Scientist: The target is a DUF2490 domain-containing protein from Spongiibacter, possibly just one domain of it: MTFPWLSARGGKRCIVLCGALLLCPWHAYGKGFLDFNLYPYLDDVESDSVFTLNIGARLSERWSYFGFINFYNQPATAELSETNSYYTEQNLRRQLAAVPSLDLSVQHNMRTGEDNDRLRFGLRWRLNDSSWFRHLFAQLNLTYSLTLHALQIDDRDESVWQLEHSWRWSSPAVSERLYLAGFIDHTFNEDLPEGFPANPMVAELQLGWRLWQQWYAVAEYRLNQYRRQDVNNLALGVEYRVPF

The starting binder is a nanobody: QVQLQESGGGLVQAGGSLRLSCAASERDLDFYVIGWFRQGPGKEREFAAAIDLLWFDFYYADSVKGRFTISRDNDKNTVYLQMNSLKPDDTAVYYCAAADLSVPLDVRDPDDYDYWGQGTQVTVSS

Predicted complex (target, then binder):
């Protein structure tokens, strides 16, 4: 089965995304997940992500993969329903044997159009697995990671770096059905056109409510400081989780 | 392939507390649900609590909500069941079970769990 909007005029690299997923399971340790999020409601914005597929896999004892692909709705002025926009991020991570709460991180980004592909290198610190902080985060029922990508390779500035905060919270004391999860990507030393913040943030905060089994109702607040308008957005939808 | 060993059972007076442990032989439990089930004398085995180790989702039977707390210690590859405010009706053999998250499952259904421990007796006296 082919997905016309997935294989559309948006890029030669749609096959790479699907191919990487298909190849990873047959080479992997055999465990992972697919996490489907569909957002049919957007608060009064021209265009934003309406479908996200998150993918995670344990590739070996110390190697793991996490990635996602976003698909965007067309603006009201768009003529072709088969012309789609996408953004994808691929993360390959290696746990350090000497410091198990640290991962080496390589991230590859792609998107529709003539935008730069990016390659980032850095370290990911899982604070909830650190001996210093594990007790605190366990008491809070909170997972928290901090990723420093100190090296970014693209067609632009050589010294751009990014700090990513990612987290997930749930507490039976509040509700067994509720989770809160999100991230903040904070980018530094980027040469941007006039009118943008010096150090822009991209952030998402998703509230999930378990409806039944693997189905969730979701609400996601979105901040994107790379936009000139609609910097703040709200999306409502459903999530379906498929472990494998 | 996953071997589970419960410990921490025993005799306790009503109103007391007890902590059960479920130690797993498999070091990579990130893609498992660990559940606690119990079987009282002459009763069917029933769900008590579970934790999804991939997303850290928590599940409790209505009869134990607010009294039992499930948690994980990654360093020891162990899942705990903290049982507070125990009642004589909590008297049962408690079983730890594991289910592979590779297929959709109902965490409350014992038939969806692939691996089981030997059980540990909990007796709550009045």
């Amino acid at each position: 089965m082919t997905f016309p909007w997935l294989s559309a005029r948006g890029g030669k690299r749609c096959i790479v995304l699907c191919g990487a997923l298909l190849l990873c399971p047959w080479h992997a340790y055999g465990k992972g997940f697919l996490d489907f999020n569909l957002y049919p409601y957007l608060d009064d914005v021209e265009s934003d992500s309406v479908f996200t597929l998150n993918i995670g896999a344990r590739l070996s004892e110390r190697w793991s993969y996490f990635g996602f692909i976003n698909f965007y709705n067309q603006p009201a002025t768009a003529e072709l329903s088969e012309t789609n926009s996408y953004y994808t991020e691929q993360n390959l991570r290696r746990q350090l044997a000497a410091v198990p709460s640290l991962d080496l991180s390589v991230q590859h980004n792609m998107r529709t159009g003539e935008d730069n592909d990016r390659l980032r290198f850095g370290l990911r610190w899982r604070l909830n697995d650190s001996s210093w902080f594990r007790h605190l985060f366990a008491q809070l029922n909170l997972t928290y990671s901090l990723t420093l990508h100190a090296l970014q390779i693209d067609d632009r500035d050589e010294s751009v770096w990014q700090l990513e905060h990612s987290w997930r919270w749930s507490s039976p004391a509040v509700s067994e059905r509720l989770y809160l999860a999100g991230f903040i990507d904070h980018t530094f030393n980027e040469d941007l056109p006039e009118g943008f913040p010096a150090n822009p943030m991209v952030a998402e905060l998703q509230l999930g409510w378990r409806l039944w089994q693997q189905w969730y109702a979701v609400a996601e607040y979105r901040l994107n400081q790379y936009r000139r308008q609609d910097v703040n957005n709200l999306a409502l939808g459903v999530e379906y989780r498929v472990p494998f | 392939q996953v071997q589970l060993q419960e410990s921490g059972g025993g005799l306790v007076q009503a109103g007391g507390s007890l902590r059960l442990s479920c130690a797993a032989s498999e070091r990579d439990l990130d893609f498992y649900v660990i559940g606690w089930f119990r079987q009282g004398p002459g009763k069917e085995r029933e769900f008590a609590a579970a934790i999804d180790l991939l997303w850290f989702d928590f599940y409790y039977a209505d009869s134990v909500k607010g009294r039992f707390t499930i948690s994980r210690d990654n360093d020891k590859n162990t899942v705990y069941l903290q049982m507070n405010s125990l009642k004589p009706d909590d008297t049962a053999v408690y079983y730890c079970a594991a289910a592979d998250l590779s297929v959709p499952l109902d965490v409350r259904d014992p038939d969806d769990y692939d691996y089981w421990g030997q059980g540990t007796q909990v007796t709550v006296s009045s």

Where does it sit?

Colleague: Across a set of strands and neighboring loops. Numbering each chain sequentially rather than by an antibody scheme, CDR1 meets target Lys31, Gly32 and Arg58. CDR2 lies against target Phe33, Pro172 and the arginines at 168, 210 and 241, while CDR3 reaches target Pro243 and Phe244. All structures and outcomes here are computed predictions, untested by experiment. Each variant is compared with the template, the best design so far.

Scientist: True or false: the Phe56Asn+Val107Pro variant is predicted to bind less tightly than the starting template.

Colleague: False; it is predicted to bind more tightly. In CDR2, Asn56 keeps the backbone hydrogen bond that phenylalanine makes with target Ser170, so that contact needs no ring. Position 107 in CDR3 has no lasting target contact either way. Binder Tyr32 gains a hydrogen bond to target Lys31, while some packing against target Pro243 and Phe244 goes. Neither substitution can be credited alone, and both enter the template.

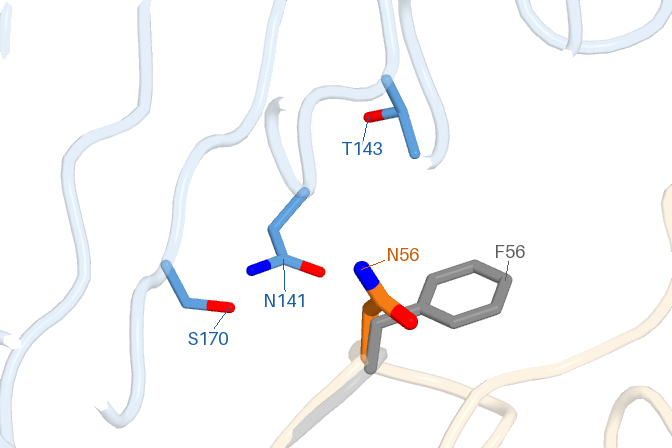
Phe56Asn near target Asn141, Thr143 and Ser170, with the old side chain gray, the new one orange and target residues blue. In every panel, a dashed line is a polar contact in that particular model; only those that persist from model to model count as bonds in the text.

Scientist: Does Tyr59Glu do anything to binding at all?

Colleague: Yes, it greatly weakens predicted binding. This CDR2 tyrosine rests against target Arg210. Glutamate forms a salt bridge there instead, but the pose shifts and binder Tyr32 loses its hydrogen bond. A broad ring against the arginine seems to be worth more here than an opposite charge. The template keeps Tyr59.

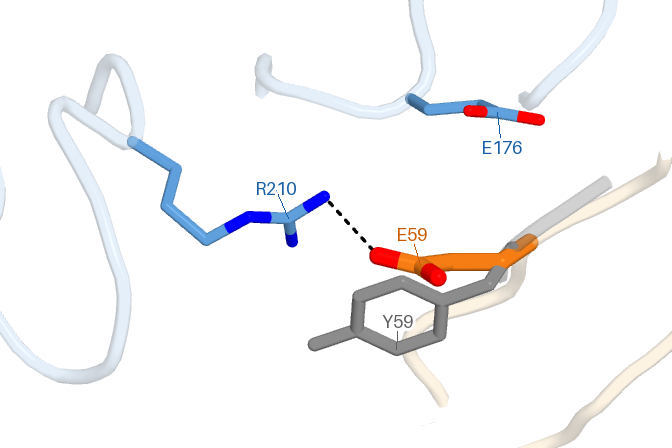
Tyr59Glu with target Glu176 and Arg210.

Scientist: Pick the right word for the Phe58Asp+Arg108His variant's binding: stronger or weaker?

Colleague: Weaker in the prediction, by a lot. CDR2's Phe58 covers target Asn141 and Pro172, whereas aspartate reaches only the proline. In CDR3, histidine reduces Arg108's salt bridge with target Glu176 to a hydrogen bond, and framework Lys65 loses its bridge to the same glutamate. Lost nonpolar surface and lost charge pairing could both contribute, despite new contacts elsewhere. Neither substitution is kept.

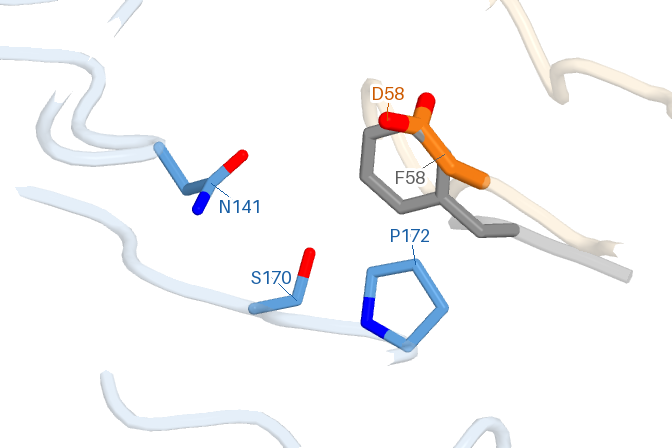
Phe58Asp with target Asn141, Ser170 and Pro172.

Scientist: True or false: Trp55Tyr+Phe58His binds less tightly than the template.

Colleague: True, it is predicted to bind far less tightly, and it has no reliable placement on the target. In the template, CDR2's Trp55 spreads over target Phe33, Arg168 and Arg241, with a backbone hydrogen bond to Arg168. Tyrosine is smaller, and histidine is more polar than Phe58. That may undermine two CDR2 supports at once, but there are no trustworthy new contacts to inspect. The template stands.

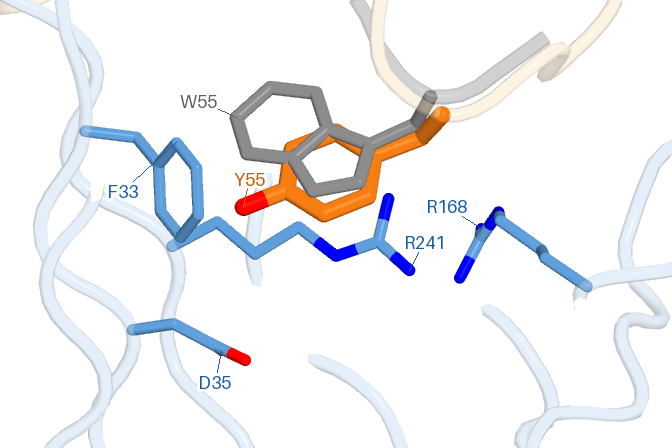
Trp55Tyr with target Phe33, Asp35, Arg168 and Arg241.

Scientist: Does Asp28Met affect binding?

Colleague: Yes, it weakens it in the model. Asp28 in CDR1 forms a salt bridge with target Arg58, while methionine finds no stable partner. The pose moves, and binder Arg27 ends up near that same arginine. Exchanging attraction for likely repulsion would explain the decline, so Asp28 stays.

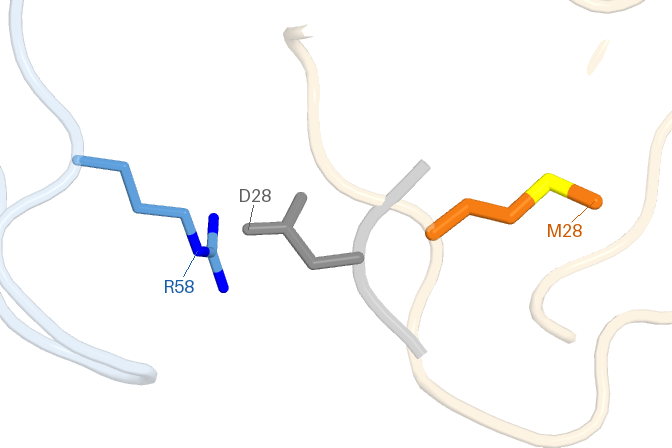
Asp28Met beside target Arg58.

Scientist: Stronger or weaker for Asp28Leu+Phe58Tyr?

Colleague: Weaker, as predicted. Leucine also gives up the bridge to target Arg58, and binder Tyr58 keeps target Pro172 but loses Asn141. The pose shifts: binder Phe31 leaves target Lys31, Gly32 and Arg58, while binder Tyr32 settles against target Lys31 and Phe244. This fits a need for an acid at 28, though the tyrosine's share is unknown. Both are dropped.

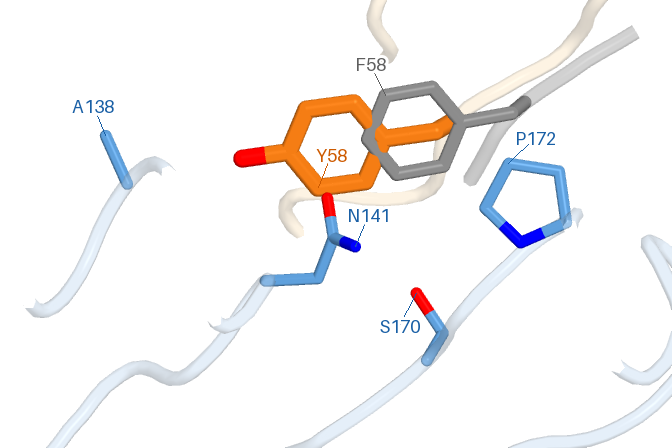
Phe58Tyr with target Ala138, Asn141, Ser170 and Pro172.

Scientist: True or false: Phe31Gly+Val103Ile binds less tightly than the template.

Colleague: True, with much weaker predicted binding. CDR1's Phe31 lies across target Lys31, Gly32 and Arg58, but glycine only grazes the lysine, and the pose changes. In CDR3, Val103 brushes target Pro243, and isoleucine adds just a faint contact with Gln214. The missing ring is the likelier cause, although it isn't isolated. The template is unchanged.

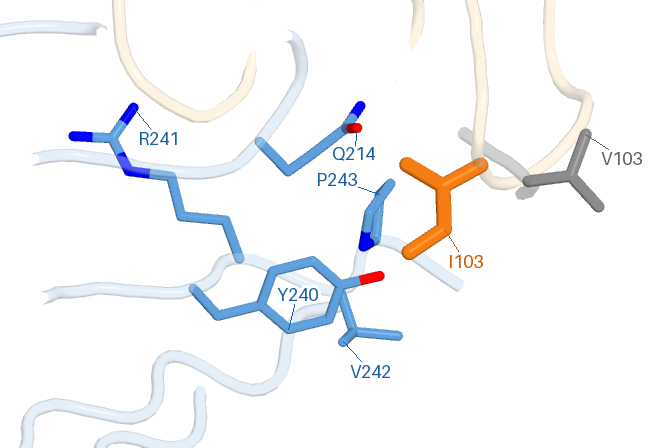
Val103Ile with target Gln214, Tyr240, Arg241, Val242 and Pro243.

Scientist: Does Pro104Leu+Leu105Arg do anything to binding?

Colleague: Yes, it strengthens predicted binding. Both positions are in CDR3, at the fringe of the interface. Pro104 skims target Gln214 and Pro243, while leucine holds no contact. At 105, a light touch on target Gln214 becomes one on Gln213. These contacts don't explain the gain. Binder Ser102 does regain its packing against target Phe244, so perhaps the loop sits better. Both substitutions join the template.

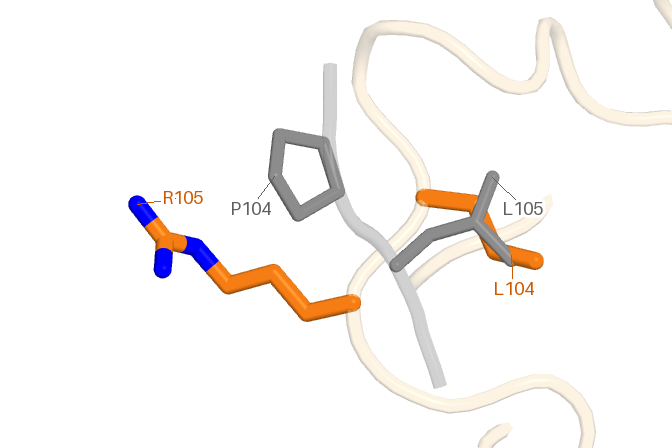
Pro104Leu+Leu105Arg, with the old binder laid onto the new pose and no target residue close enough to draw.

Scientist: Which word fits Trp55Glu+Phe58Tyr, stronger or weaker?

Colleague: Far weaker in the prediction, with no dependable binding position. Glutamate could in principle pair with target Arg168 or Arg241, but it lacks the flat surface that Trp55 lays against them and Phe33. Binder Phe58, which now meets target Pro172 and makes a backbone hydrogen bond to Arg210, changes too, so the cause can't be assigned. Neither is kept.

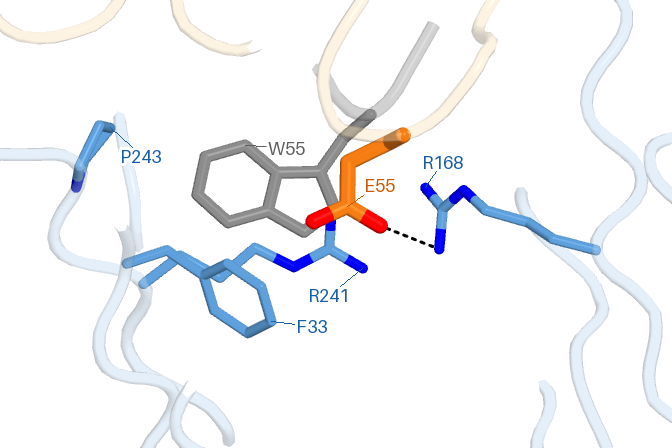
Trp55Glu with target Phe33, Arg168, Arg241 and Pro243.

Scientist: True or false: Asp57Glu binds less tightly than the template.

Colleague: False; tighter binding is predicted. In the template, this CDR2 aspartate forms a salt bridge with target Arg241 and a hydrogen bond with Tyr216. Glutamate keeps both, adds bridges to target Arg168 and Arg210, and lies against the Tyr216 ring. Its extra methylene seems to carry the same charge to where it can reach the whole arginine cluster. Glu57 goes into the template.

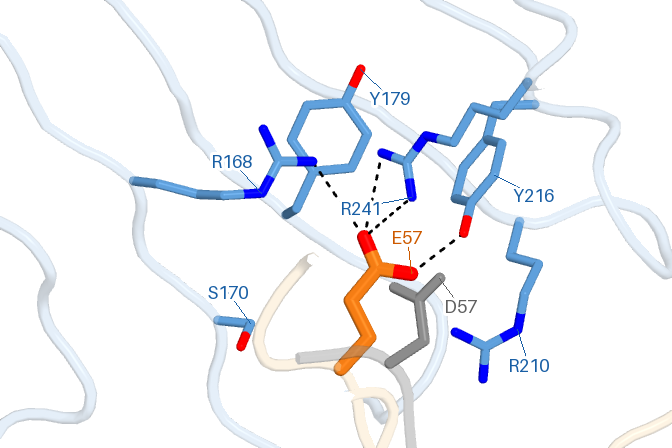
Asp57Glu with target Arg168, Ser170, Tyr179, Arg210, Tyr216 and Arg241.

Scientist: Does Trp55Asp change binding at all?

Colleague: Yes, it sharply weakens predicted binding, and the nanobody can't be placed with any certainty. Here the tryptophan is replaced alone. In the template it covers target Phe33, Asp35, Arg168 and Arg241. A short acid can't fill that space and may be repelled by Asp35, so nearby arginines are no guarantee that an acid will suit. Trp55 stays.

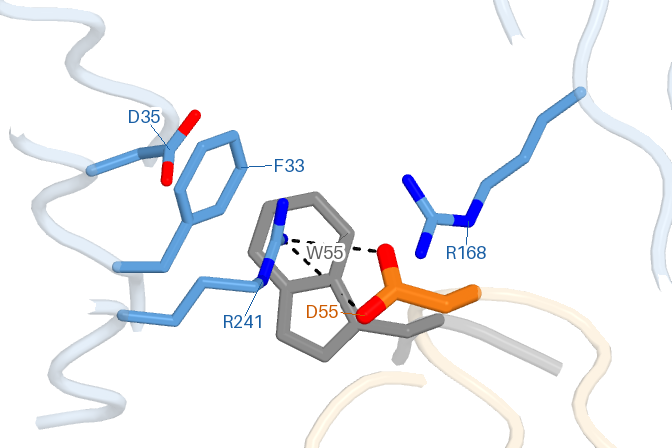
Trp55Asp with target Phe33, Asp35, Arg168 and Arg241.

Scientist: Pick a word for Tyr32Glu+Trp55Tyr: stronger or weaker?

Colleague: Weaker, in the model. CDR1's Tyr32 has only a glancing contact with target Lys31, and glutamate forms no lasting one despite its opposite charge. Of tryptophan's four partners, Tyr55 retains just target Arg241, and binder Phe58 loses its backbone hydrogen bond to target Arg210. A smaller ring appears to do only part of the job, though Glu32 may contribute. The template takes neither.

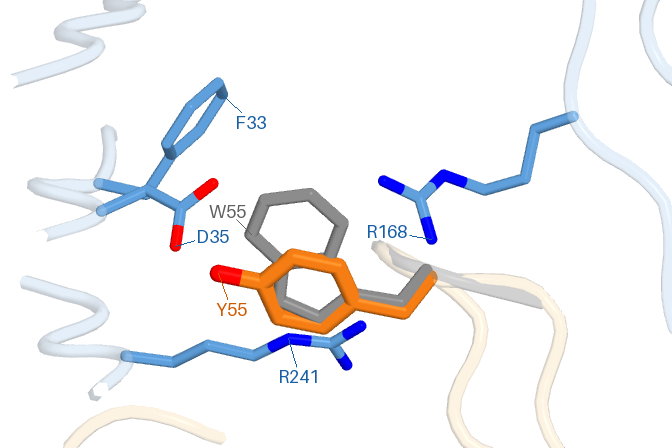
Trp55Tyr with target Phe33, Asp35, Arg168 and Arg241.

Scientist: True or false: Arg105Asn binds less tightly than the template.

Colleague: False; predicted binding is roughly equal. Either residue just grazes target Gln213. This suggests that the earlier gain from changing 104 and 105 doesn't depend on a positive charge here. With no improvement, the template keeps Arg105.

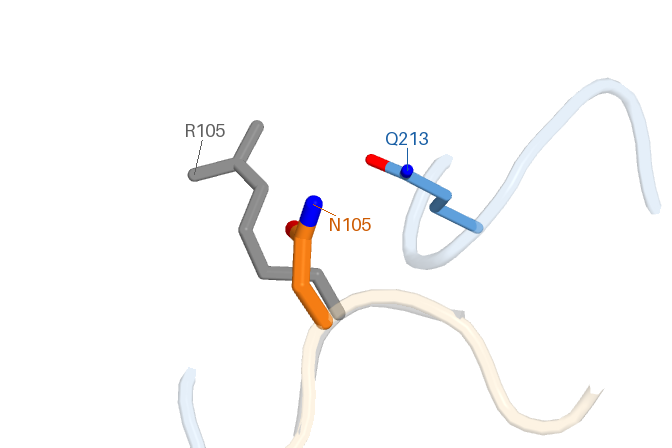
Arg105Asn beside target Gln213.

Scientist: Does Phe31Gly+Glu57Asp do anything to binding?

Colleague: Yes, it is predicted to weaken it greatly. Glycine again strips away the ring's contacts, leaving a slight touch on target Lys31. Asp57 still bridges target Arg168 and Arg241 and hydrogen bonds to Tyr216, but loses Arg210 and the packing against that tyrosine. Framework Lys76 also loses a salt bridge with target Asp129. Earlier variants make both substitutions suspect, and neither is kept.

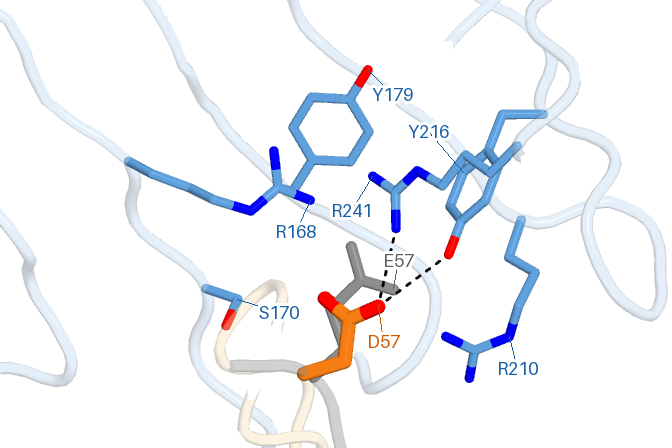
Glu57Asp with target Arg168, Ser170, Tyr179, Arg210, Tyr216 and Arg241.

Scientist: Stronger or weaker for Phe31Tyr+Leu54Ile?

Colleague: Much weaker, the prediction says. Binder Tyr31 keeps phenylalanine's contacts and adds target Phe33, which CDR2's Ile54 touches just as leucine does. Those contacts don't explain the drop. Elsewhere, binder Arg27 gains a salt bridge with target Glu61, but the binder loses Glu57's packing against target Tyr216, Phe58's hydrogen bond to target Arg210 and Lys65's bridge to target Glu176. The added hydroxyl or the different branching may unsettle the wider fit. Both are dropped.

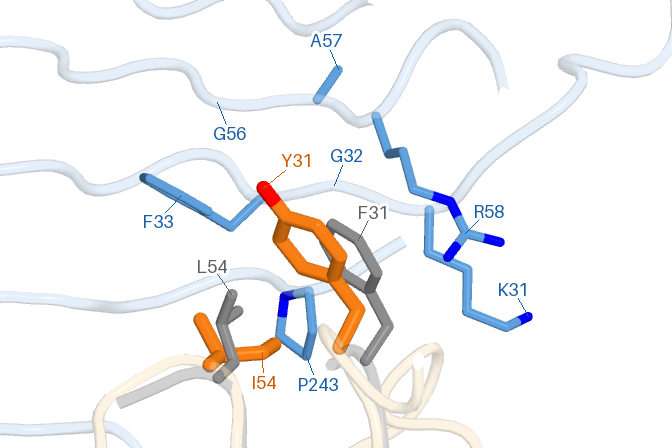
Phe31Tyr+Leu54Ile with target Lys31, Gly32, Phe33, Gly56, Ala57, Arg58 and Pro243.

Scientist: Which design comes out best overall?

Colleague: The one carrying Phe56Asn+Asp57Glu+Pro104Leu+Leu105Arg+Val107Pro. It is predicted to bind far better than the start, with a confidently modelled interface. Its sequence is: QVQLQESGGGLVQAGGSLRLSCAASERDLDFYVIGWFRQGPGKEREFAAAIDLLWNEFYYADSVKGRFTISRDNDKNTVYLQMNSLKPDDTAVYYCAAADLSVLRDPRDPDDYDYWGQGTQVTVSS

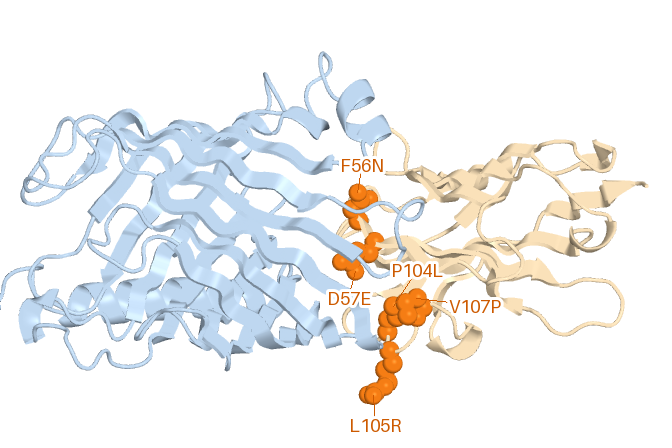
The final complex, with the target pale blue, the binder pale orange and side chains that differ from the start as orange spheres.

Scientist: So what does this target want from a binder?

Colleague: The predictions favor aromatic surface and well-placed charges, mostly from CDR2. They favor tryptophan at binder position 55, over target Phe33, Arg168 and Arg241, and glutamate at 57, long enough to reach three arginines. Tyr59 should stay against target Arg210, and Asp28 should stay paired with target Arg58.

The evidence for binder Phe31 near target Lys31 and Arg58, Leu54 on target Phe33, Phe58 on target Pro172 and Arg108 opposite target Glu176 comes from paired substitutions, so it is less certain. Binder positions 56, 104, 105 and 107 have more room for change.

The predictions argue against shrinking the interface rings, against putting a hydrophobic residue at 28, and against trading a well-seated aromatic for an acid just because a target arginine is nearby.